# Shaping a two-helix minibinder for an Absicoccus protein

The target was a C-GCAxxG-C-C family protein from Absicoccus, possibly a single domain of it: MKEPSEELIEQIAHDFTQEHMMCSQVTFAYAAKKLGYNVDTAKHMASIFGGGMMNGERCGALTGALMGLGLKYGHSGPEDKANEQTLQAKKKALEAAFMDQYHSLLCKDVIGANFGTPEGQKKIQEEQLTKNCPLLTARVCMLLDELL

The starting binder was a 70-residue design: DKRRKIRRARLEIYMYLAHNMQFLKIIRAQIENTDDPEDQKFYRKEERKQRREIRRLERQLRKLKKKLKQ

Modelled complex:
Amino acid sequence: MKEPSEELIEQIAHDFTQEHMMCSQVTFAYAAKKLGYNVDTAKHMASIFGGGMMNGERCGALTGALMGLGLKYGHSGPEDKANEQTLQAKKKALEAAFMDQYHSLLCKDVIGANFGTPEGQKKIQEEQLTKNCPLLTARVCMLLDELL
Amino acid sequence: DKRRKIRRARLEIYMYLAHNMQFLKIIRAQIENTDDPEDQKFYRKEERKQRREIRRLERQLRKLKKKLKQ
């Protein structure tokens, strides 16, 4: 997997700090912008998936990217199904690349603690466990560059 | 390379800011999800601590940005 530039990582870290974004909002907004959809709508839709839905579940960066795949390859009714095979193949490729890098799709496994528990919250703060989430998010955005 | 070191220091500050902002969001969610007054007091104290750390990091960030404009 190609490594992101320091400039991309910094821009994403800036989005977290200055735009108050969570990882899911960053990756879905990235996809929306690339595909010509309303970025603010994407940010709204992806608001709750960060921190593994606040419970250490599916990584928010990955969830936002999966919604991005849906924007291009999803369907909205029976006449709009030509892309289903492509959608499933793209999902598989995205998750396989993520698994190869991080060895789990779950936020709690990737960062080493669960946002949804007091013990996890304490560990995350004391050990700065989300410090590398901008890098992770940048890698997912680069996967979207390849898949979209 | 002096400018490269400053840019890397800036990146490091942004990554810590990203962490603190995400943690602040978690603390604020806990304030909304608990009815216990003692828990509320604890989380609001933590919220203030995180806001102070963010301001400290933002001051460091401004100093680095000035150096890069020169």
């Amino acid at each position: 997997m190609k490594e992101p530039s320091e400039e991309l990582i910094e821009q994403i870290a800036h989005d977290f700090t200055q735009e108050h974004m969570m990882c899911s909002q960053v990756t879905f907004a990235y996809a929306a912008k690339k595909l010509g959809y309303n970025v603010d709508t994407a940010k709204h839709m992806a608001s709750i998936f960060g921190g593994g839905m606040m419970n250490g579940e599916r990584c928010g960066a990955l969830t936002g990217a999966l919604m991005g795949l849906g924007l291009k390859y999803g369907h909205s009714g029976p006449e709009d199904k030509a892309n289903e095979q492509t959608l499933q193949a793209k999902k598989k490729a995205l998750e396989a690349a993520f698994m190869d890098q991080y060895h789990s799709l779950l936020c709690k496994d990737v960062i080493g603690a669960n946002f949804g528990t007091p013990e996890g919250q304490k560990k995350i703060q004391e050990e700065q466990l989300t410090k590398n989430c901008p890098l992770l998010t940048a890698r997912v955005c680069m996967l979207l560059d390849e898949l979209l | 390379d002096k400018r490269r070191k400053i840019r890397r220091a800036r990146l490091e500050i942004y990554m810590y800011l990203a962490h603190n902002m995400q943690f602040l969001k978690i603390i604020r969610a806990q304030i909304e999800n608990t009815d216990d007054p003692e828990d509320q007091k604890f989380y609001r104290k933590e919220e203030r601590k995180q806001r102070r750390e963010i301001r400290r990091l933002e001051r460091q960030l401004r100093k680095l940005k000035k150096k890069l404009k020169q």

The site ran from an acidic helix bearing the target's Glu6 and Glu10, past loops around His20 and Met54, to a stretch between Phe115 and Leu135 rich in glutamine and lysine. The binder's first helix made most of the starting contacts.

Every structure and binding outcome here is a computed prediction, with no affinity measurement behind it. A script chose the mutations, all in the binder, and each mutant was compared with the baseline, the best design up to that point.

## The first helix and the glutamine patch

Tyr14Phe with Phe23Leu left predicted binding about the same. Binder Tyr14 had rested against target Glu10, Ala13 and His14, whereas phenylalanine kept only Ala13. Leu23 preserved the contacts with target Gln121 and Gln125 and added Phe115. The changes may have offset each other, and neither was kept.

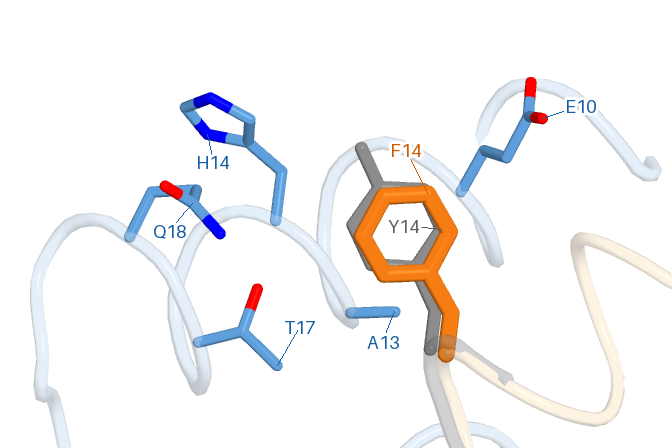
Tyr14Phe near target Glu10, Ala13 and His14, with the old side chain in gray, the new one in orange and target residues in blue. The close-ups each come from a single predicted structure, whose polar contacts are dashed; the discussion ignores those that don't recur across predictions.

Phe23Gln made a better predicted binder. The phenyl ring had lain against target Gln121 and Gln125 with no way to hydrogen bond to them. Glutamine bonded to Gln121 while touching Ile124 and Gln125, so an amide probably suited this partly polar patch better. This mutant became the baseline.

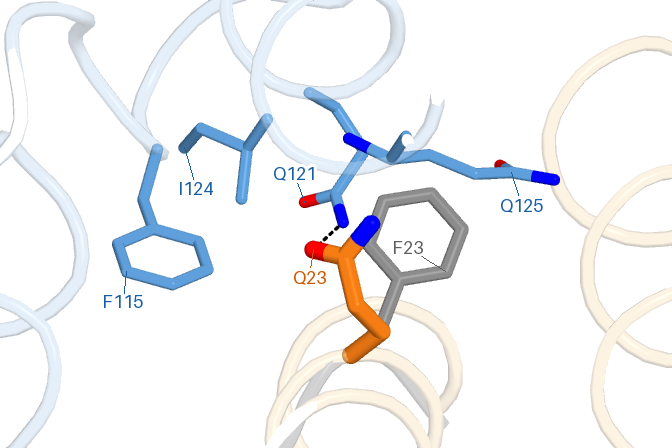
Phe23Gln among target Phe115, Gln121, Ile124 and Gln125.

With Met21Leu and Gln30Leu, predicted affinity decreased. Leu21 stayed on target Thr17 but lost methionine's contact with His20. Binder Gln30 had hydrogen bonded to the backbone of target Phe115, while leucine could only lean on Gly116 and Gln121. Either loss could have mattered, and both mutations were dropped.

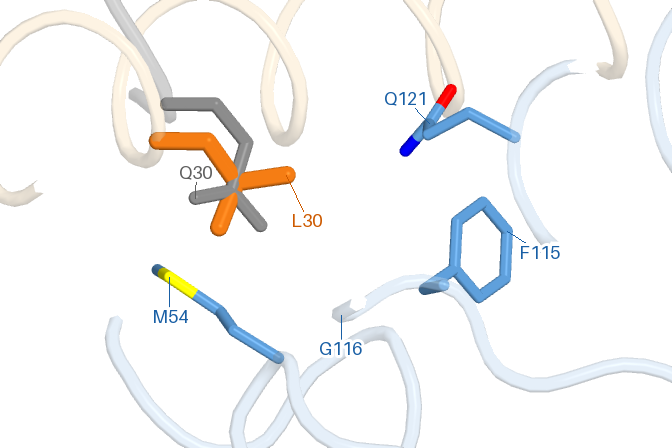
Gln30Leu beside target Met54, Phe115, Gly116 and Gln121.

## Around target Lys131 and Pro118

Glu12Asp with Tyr16Ser was predicted to strengthen binding. The shorter Asp12 retained the salt bridge to target Lys131. Binder Tyr16 had lain against Gln128 and Lys131 of the target, and serine exchanged that contact for a hydrogen bond to the lysine. Two short, oxygen-bearing side chains plausibly suited its positive charge, and both entered the baseline.

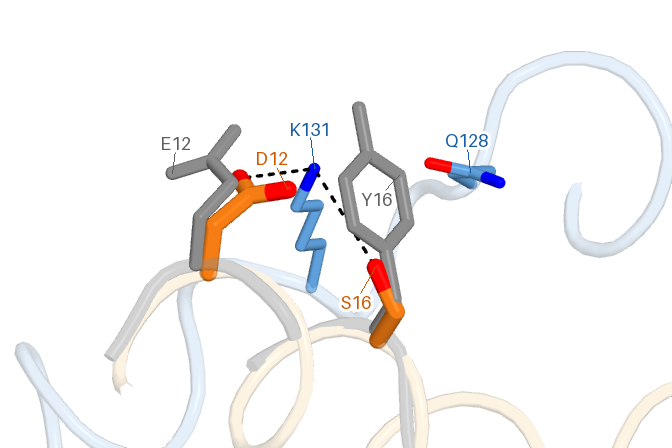
Tyr16Ser and Glu12Asp with target Gln128 and Lys131.

Tyr43His, on the second helix, gave weaker predicted binding. Tyrosine had covered target Pro118 and Gln121, but histidine only grazed Gln121, and binder Gln23 lost its hydrogen bond to that residue. The smaller, more polar ring seemed a poor cover for this surface, so tyrosine stayed.

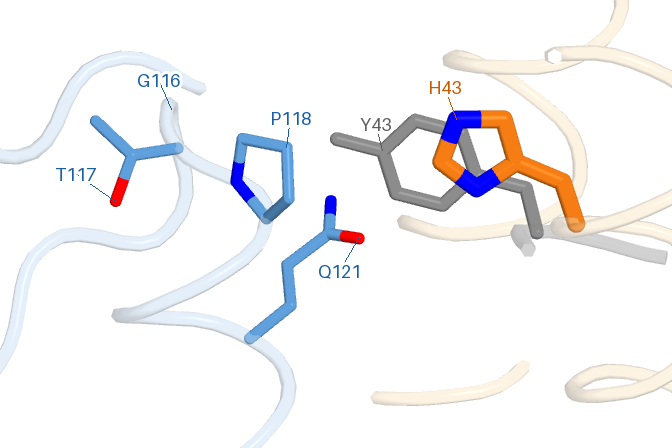
Tyr43His next to target Gly116, Thr117, Pro118 and Gln121.

The mutant combining Arg8Tyr, Ala18Asp and Gln50Tyr was a far poorer predicted binder and was discarded. It could not be placed reliably on the target, leaving only the old contacts as clues. Binder Arg8 had formed a salt bridge with target Glu6, and binder Gln50 a hydrogen bond with target Gln125. Binder Ala18 had nestled among target Ala13, Phe16 and Pro134. Burying a charge there would likely be costly, although aspartate was never tested alone.

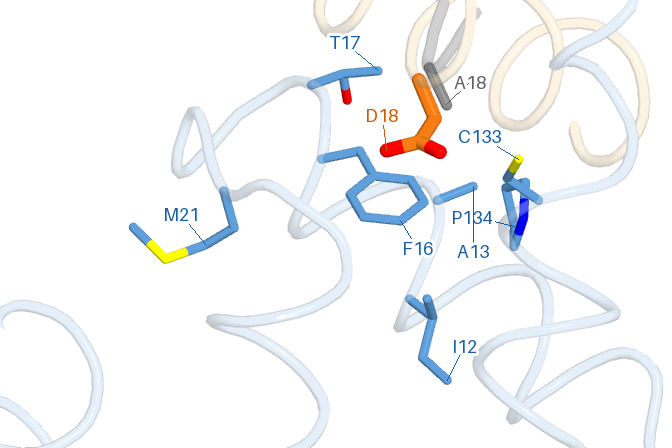
Ala18Asp laid onto the earlier design's pose, near target Ala13, Phe16 and Pro134.

Ser16Ala was inferior by the score. Removing the hydroxyl ended the hydrogen bond to target Lys131, and binder Asp12 lost its salt bridge too. Smallness alone was apparently not enough, and the hydroxyl may have helped position the lysine. Serine was retained.

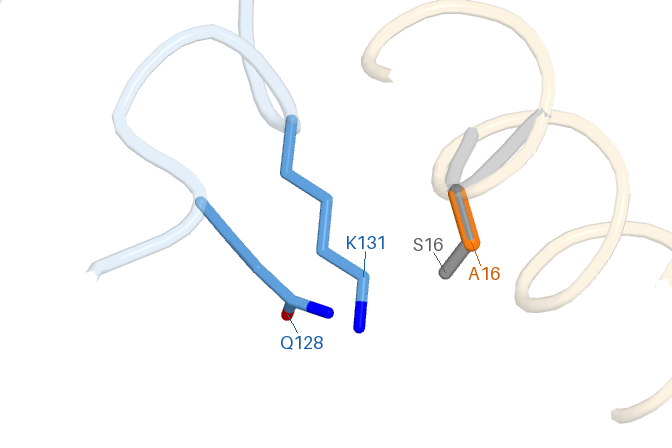
Ser16Ala beside target Gln128 and Lys131.

## The acidic helix and its neighbours

Met15Tyr with Glu46His was predicted to weaken binding. Methionine had touched target Lys131 and Asn132, while tyrosine met Ile9, Lys131 and Pro134. His46 hydrogen bonded to target Gln125, which glutamate had only brushed. However, binder Arg8 lost its salt bridge to target Glu6, and binder Leu11 lost contact with target Glu6 and Glu10. The bulky ring may have nudged the first helix away. The baseline stood.

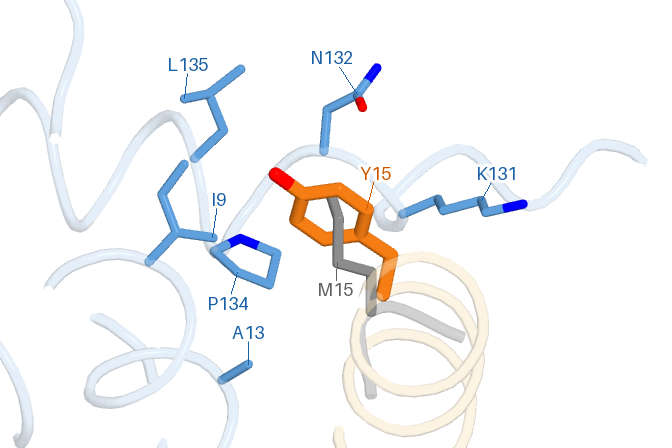
Met15Tyr among target Ile9, Lys131, Asn132 and Pro134.

For Leu11Glu, Met15Val and Gln50Leu together, predicted affinity decreased sharply. Binder Leu11 had fitted against target Glu6, Ile9 and Glu10, and glutamate instead put a negative charge close to Glu10. Val15 reached only target Lys131, and Leu50 touched target Gln125 without the old hydrogen bond. The salt bridges from binder Arg8 and Asp12 also disappeared. Repulsion was a likely contributor, and all three mutations were rejected.

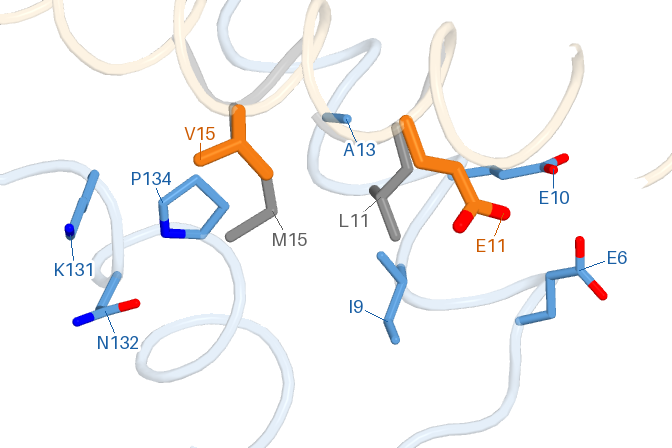
Met15Val and Leu11Glu near target Glu6, Ile9, Glu10 and Lys131.

Arg10Ser, Leu11Phe and Asn33Ile produced a poorer predicted binder. Serine gave up arginine's salt bridge to target Glu10 and found no lasting partner. Phe11 touched the same residues as leucine, and Ile33, like asparagine, hardly reached target Met54. Binder Asp12 again lost its salt bridge. The missing ionic pairs offered a plausible explanation, and the mutant was set aside.

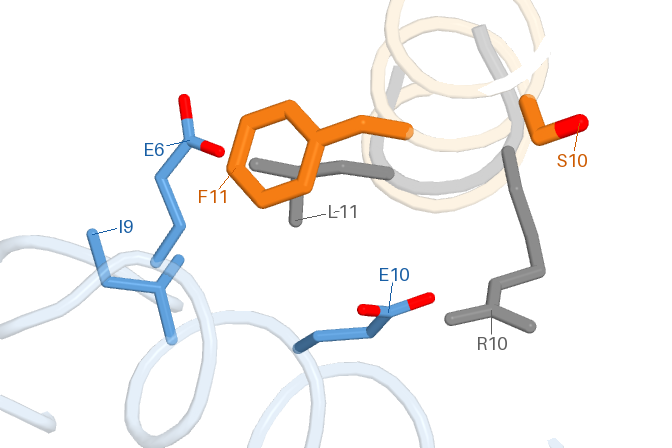
Leu11Phe and Arg10Ser facing target Glu6, Ile9 and Glu10.

Arg10Tyr with Glu46Val gave stronger predicted binding. Tyr10 replaced the salt bridge to target Glu10 with a hydrogen bond, and binder Arg7 paired with both target Glu6 and Glu10. Unlike the glutamate before it, Val46 settled against target Lys122 and Gln125, whose carbon chains can accommodate a nonpolar neighbour. These gains apparently outweighed the loss of the salt bridges from binder Arg8 and Asp12. The pair was carried forward.

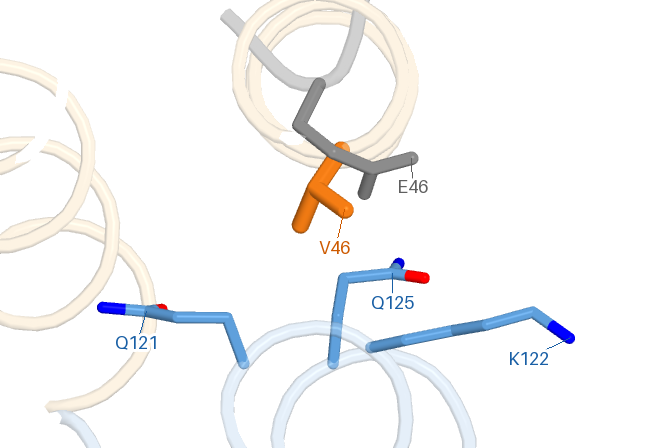
Glu46Val beside target Gln121, Lys122 and Gln125.

## From target Thr17 to Pro134

Arg7Tyr with His19Gln barely moved predicted affinity. Tyr7 traded the salt bridges to target Glu6 and Glu10 for contact with the former and a hydrogen bond to the latter. Gln19 kept histidine's hydrogen bond to target Thr130 and added bonds to Gln128 and the Lys131 backbone. The extra hydrogen bonding brought no net benefit in this pairing, so the baseline remained.

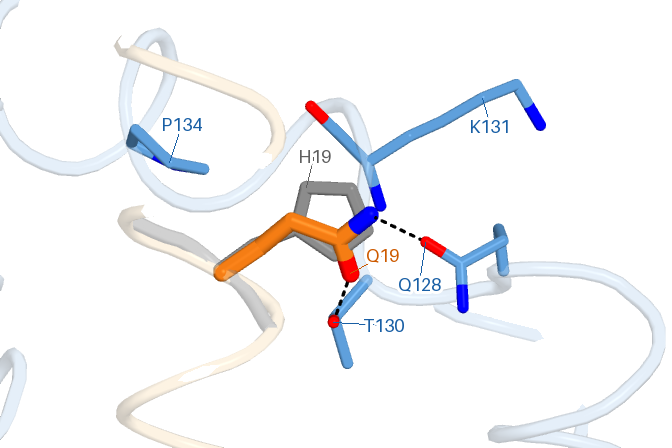
His19Gln among target Gln128, Thr130, Lys131 and Pro134.

Leu17Tyr with Val46Leu was far inferior by the score. Tyr17 touched target Thr17 just as leucine had. Leu46 kept valine's partners, adding target Gln121 and a backbone hydrogen bond with Gln125. Elsewhere, binder Gln22 lost target Cys23, and binder Gln23 lost target Phe115 and Thr130. The mutated residues' own contacts did not explain the drop, though those losses suggested a shifted first helix. Neither mutation was kept.

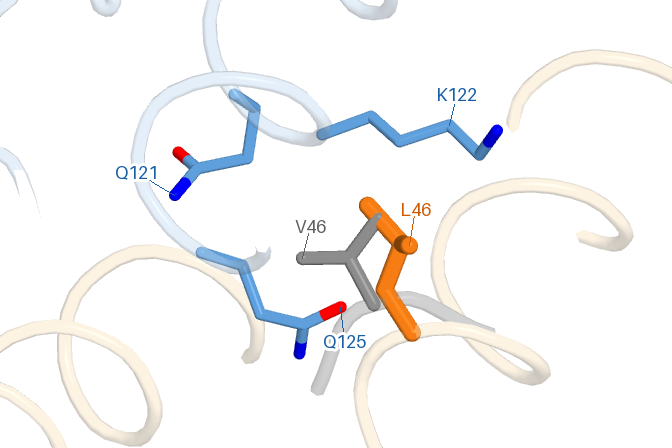
Val46Leu next to target Gln121, Lys122 and Gln125.

Phe42Asn made little difference to predicted binding. Phenylalanine had spanned target Pro118 and Lys122, while asparagine touched only the proline, and binder Tyr43 gained a hydrogen bond to the target's Gly116 backbone. A large ring seemed dispensable at position 42, but the baseline was unchanged.

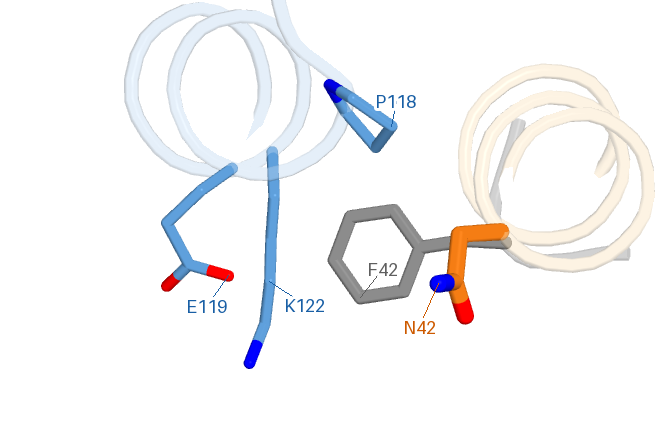
Phe42Asn near target Pro118, Glu119 and Lys122.

With Leu17Lys, Ile26Met and Gln50His, predicted binding was much weaker. Lys17 still met target Thr17, Met26 extended isoleucine's contact with target Phe115 to Met22 and Met54, and His50 sat more fully against target Gln125. Yet binder Ala18 lost target Ala13 and Pro134, and binder His19 lost some contact with target Thr130. The mutant was dropped. Both replacements of Leu17 had now accompanied a loosened middle of the first helix, hinting that leucine helped seat it.

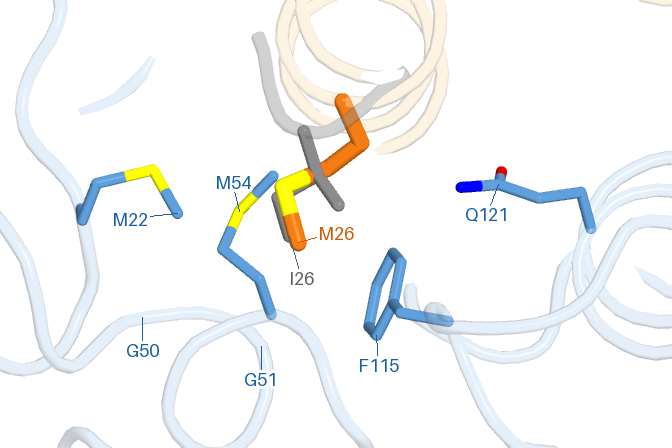
Ile26Met among target Met22, Met54, Phe115 and Gln121.

Predicted affinity increased with His19Ala, Phe42Val and Tyr43Phe. Ala19 gave up the contact with target Gln128 and the hydrogen bond to Thr130, but stayed against Thr130, Lys131 and Pro134. Val42 and Phe43 kept their predecessors' partners around target Pro118, and binder Val46 gained target Gln121. Smaller or less polar side chains may have allowed a closer fit, though the contacts did not single out a cause. All three joined the baseline.

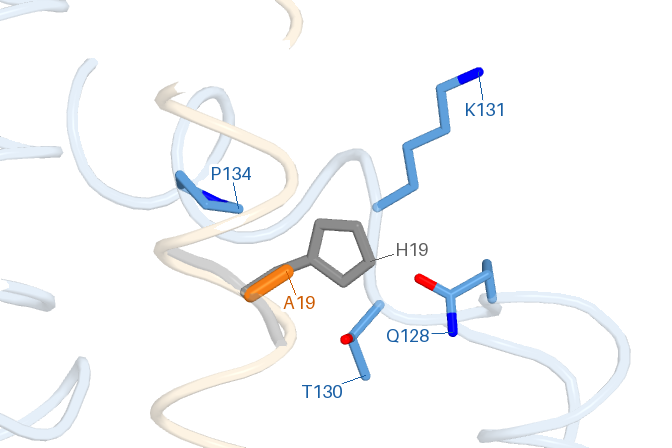
His19Ala with target Gln128, Thr130, Lys131 and Pro134.

Lys25Ser with Val46Leu was about level by the score and was not adopted. Lysine had hydrogen bonded to the target's His20 backbone and lain along His20 and Met22, whereas serine only skimmed Met22. Leu46 stayed against target Gln121 and Lys122 and again made a backbone hydrogen bond with Gln125. Its tolerance here pointed to Leu17Tyr as the likelier cause of the earlier drop, although the backgrounds differed.

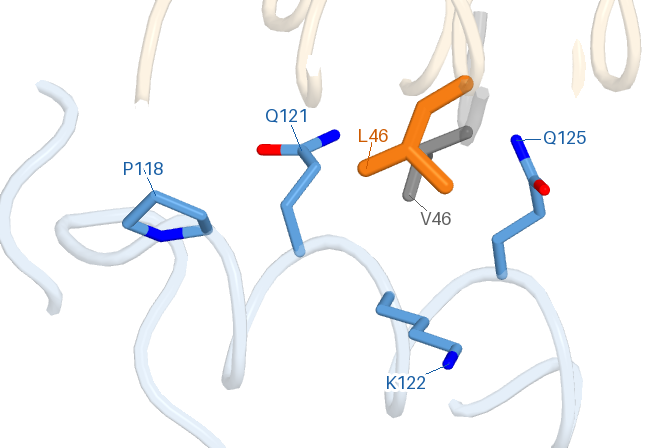
Val46Leu beside target Pro118, Gln121, Lys122 and Gln125.

## The whole interface

The best design carried Arg10Tyr, Glu12Asp, Tyr16Ser, His19Ala, Phe23Gln, Phe42Val, Tyr43Phe and Glu46Val. It was a far better predicted binder than the start, with a confidently modelled interface.

Its sequence was: DKRRKIRRAYLDIYMSLAANMQQLKIIRAQIENTDDPEDQKVFRKVERKQRREIRRLERQLRKLKKKLKQ

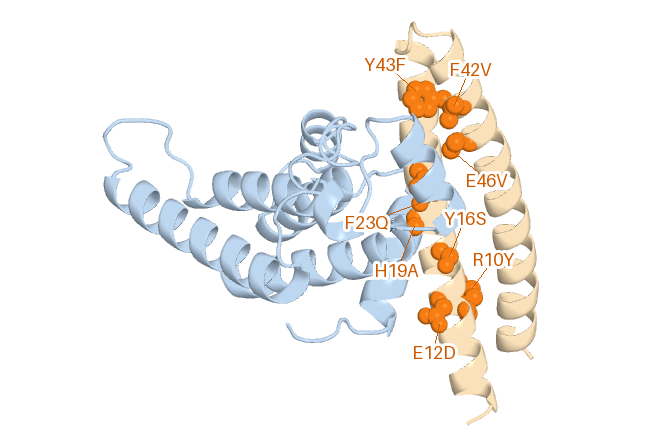
The final complex, with the target in pale blue, the binder in pale orange and side chains that differ from the start as orange spheres.

At the target's acidic helix, the predictions favored positive charge or hydrogen-bond donors, supplied by binder Arg7 and Tyr10, with nonpolar Leu11 and Met15 against target Ile9. Further along, they favored keeping binder Leu17 on target Thr17, with small Ala18 and Ala19 beside target Pro134.

Polar side chains were favored at selected spots. Serine beat alanine at binder position 16, near target Lys131, although it was not among the final contacts. Glutamine beat phenylalanine at position 23 and ended up hydrogen bonded to target Thr130, while binder Gln30 bonded to the target's Met54 and Phe115 backbone. On the second helix, the preferred design laid nonpolar Val42, Phe43 and Val46 over target Pro118, Gln121 and Lys122.

The clearest things to avoid were histidine at binder position 43 and alanine at 16, each tested alone. Evidence from combined mutations also argued against acids at 11 or 18, tyrosine or lysine at 17, and replacing Met15 or Gln50. Overall, the predictions favored keeping the first helix closely seated over adding contacts at any one position.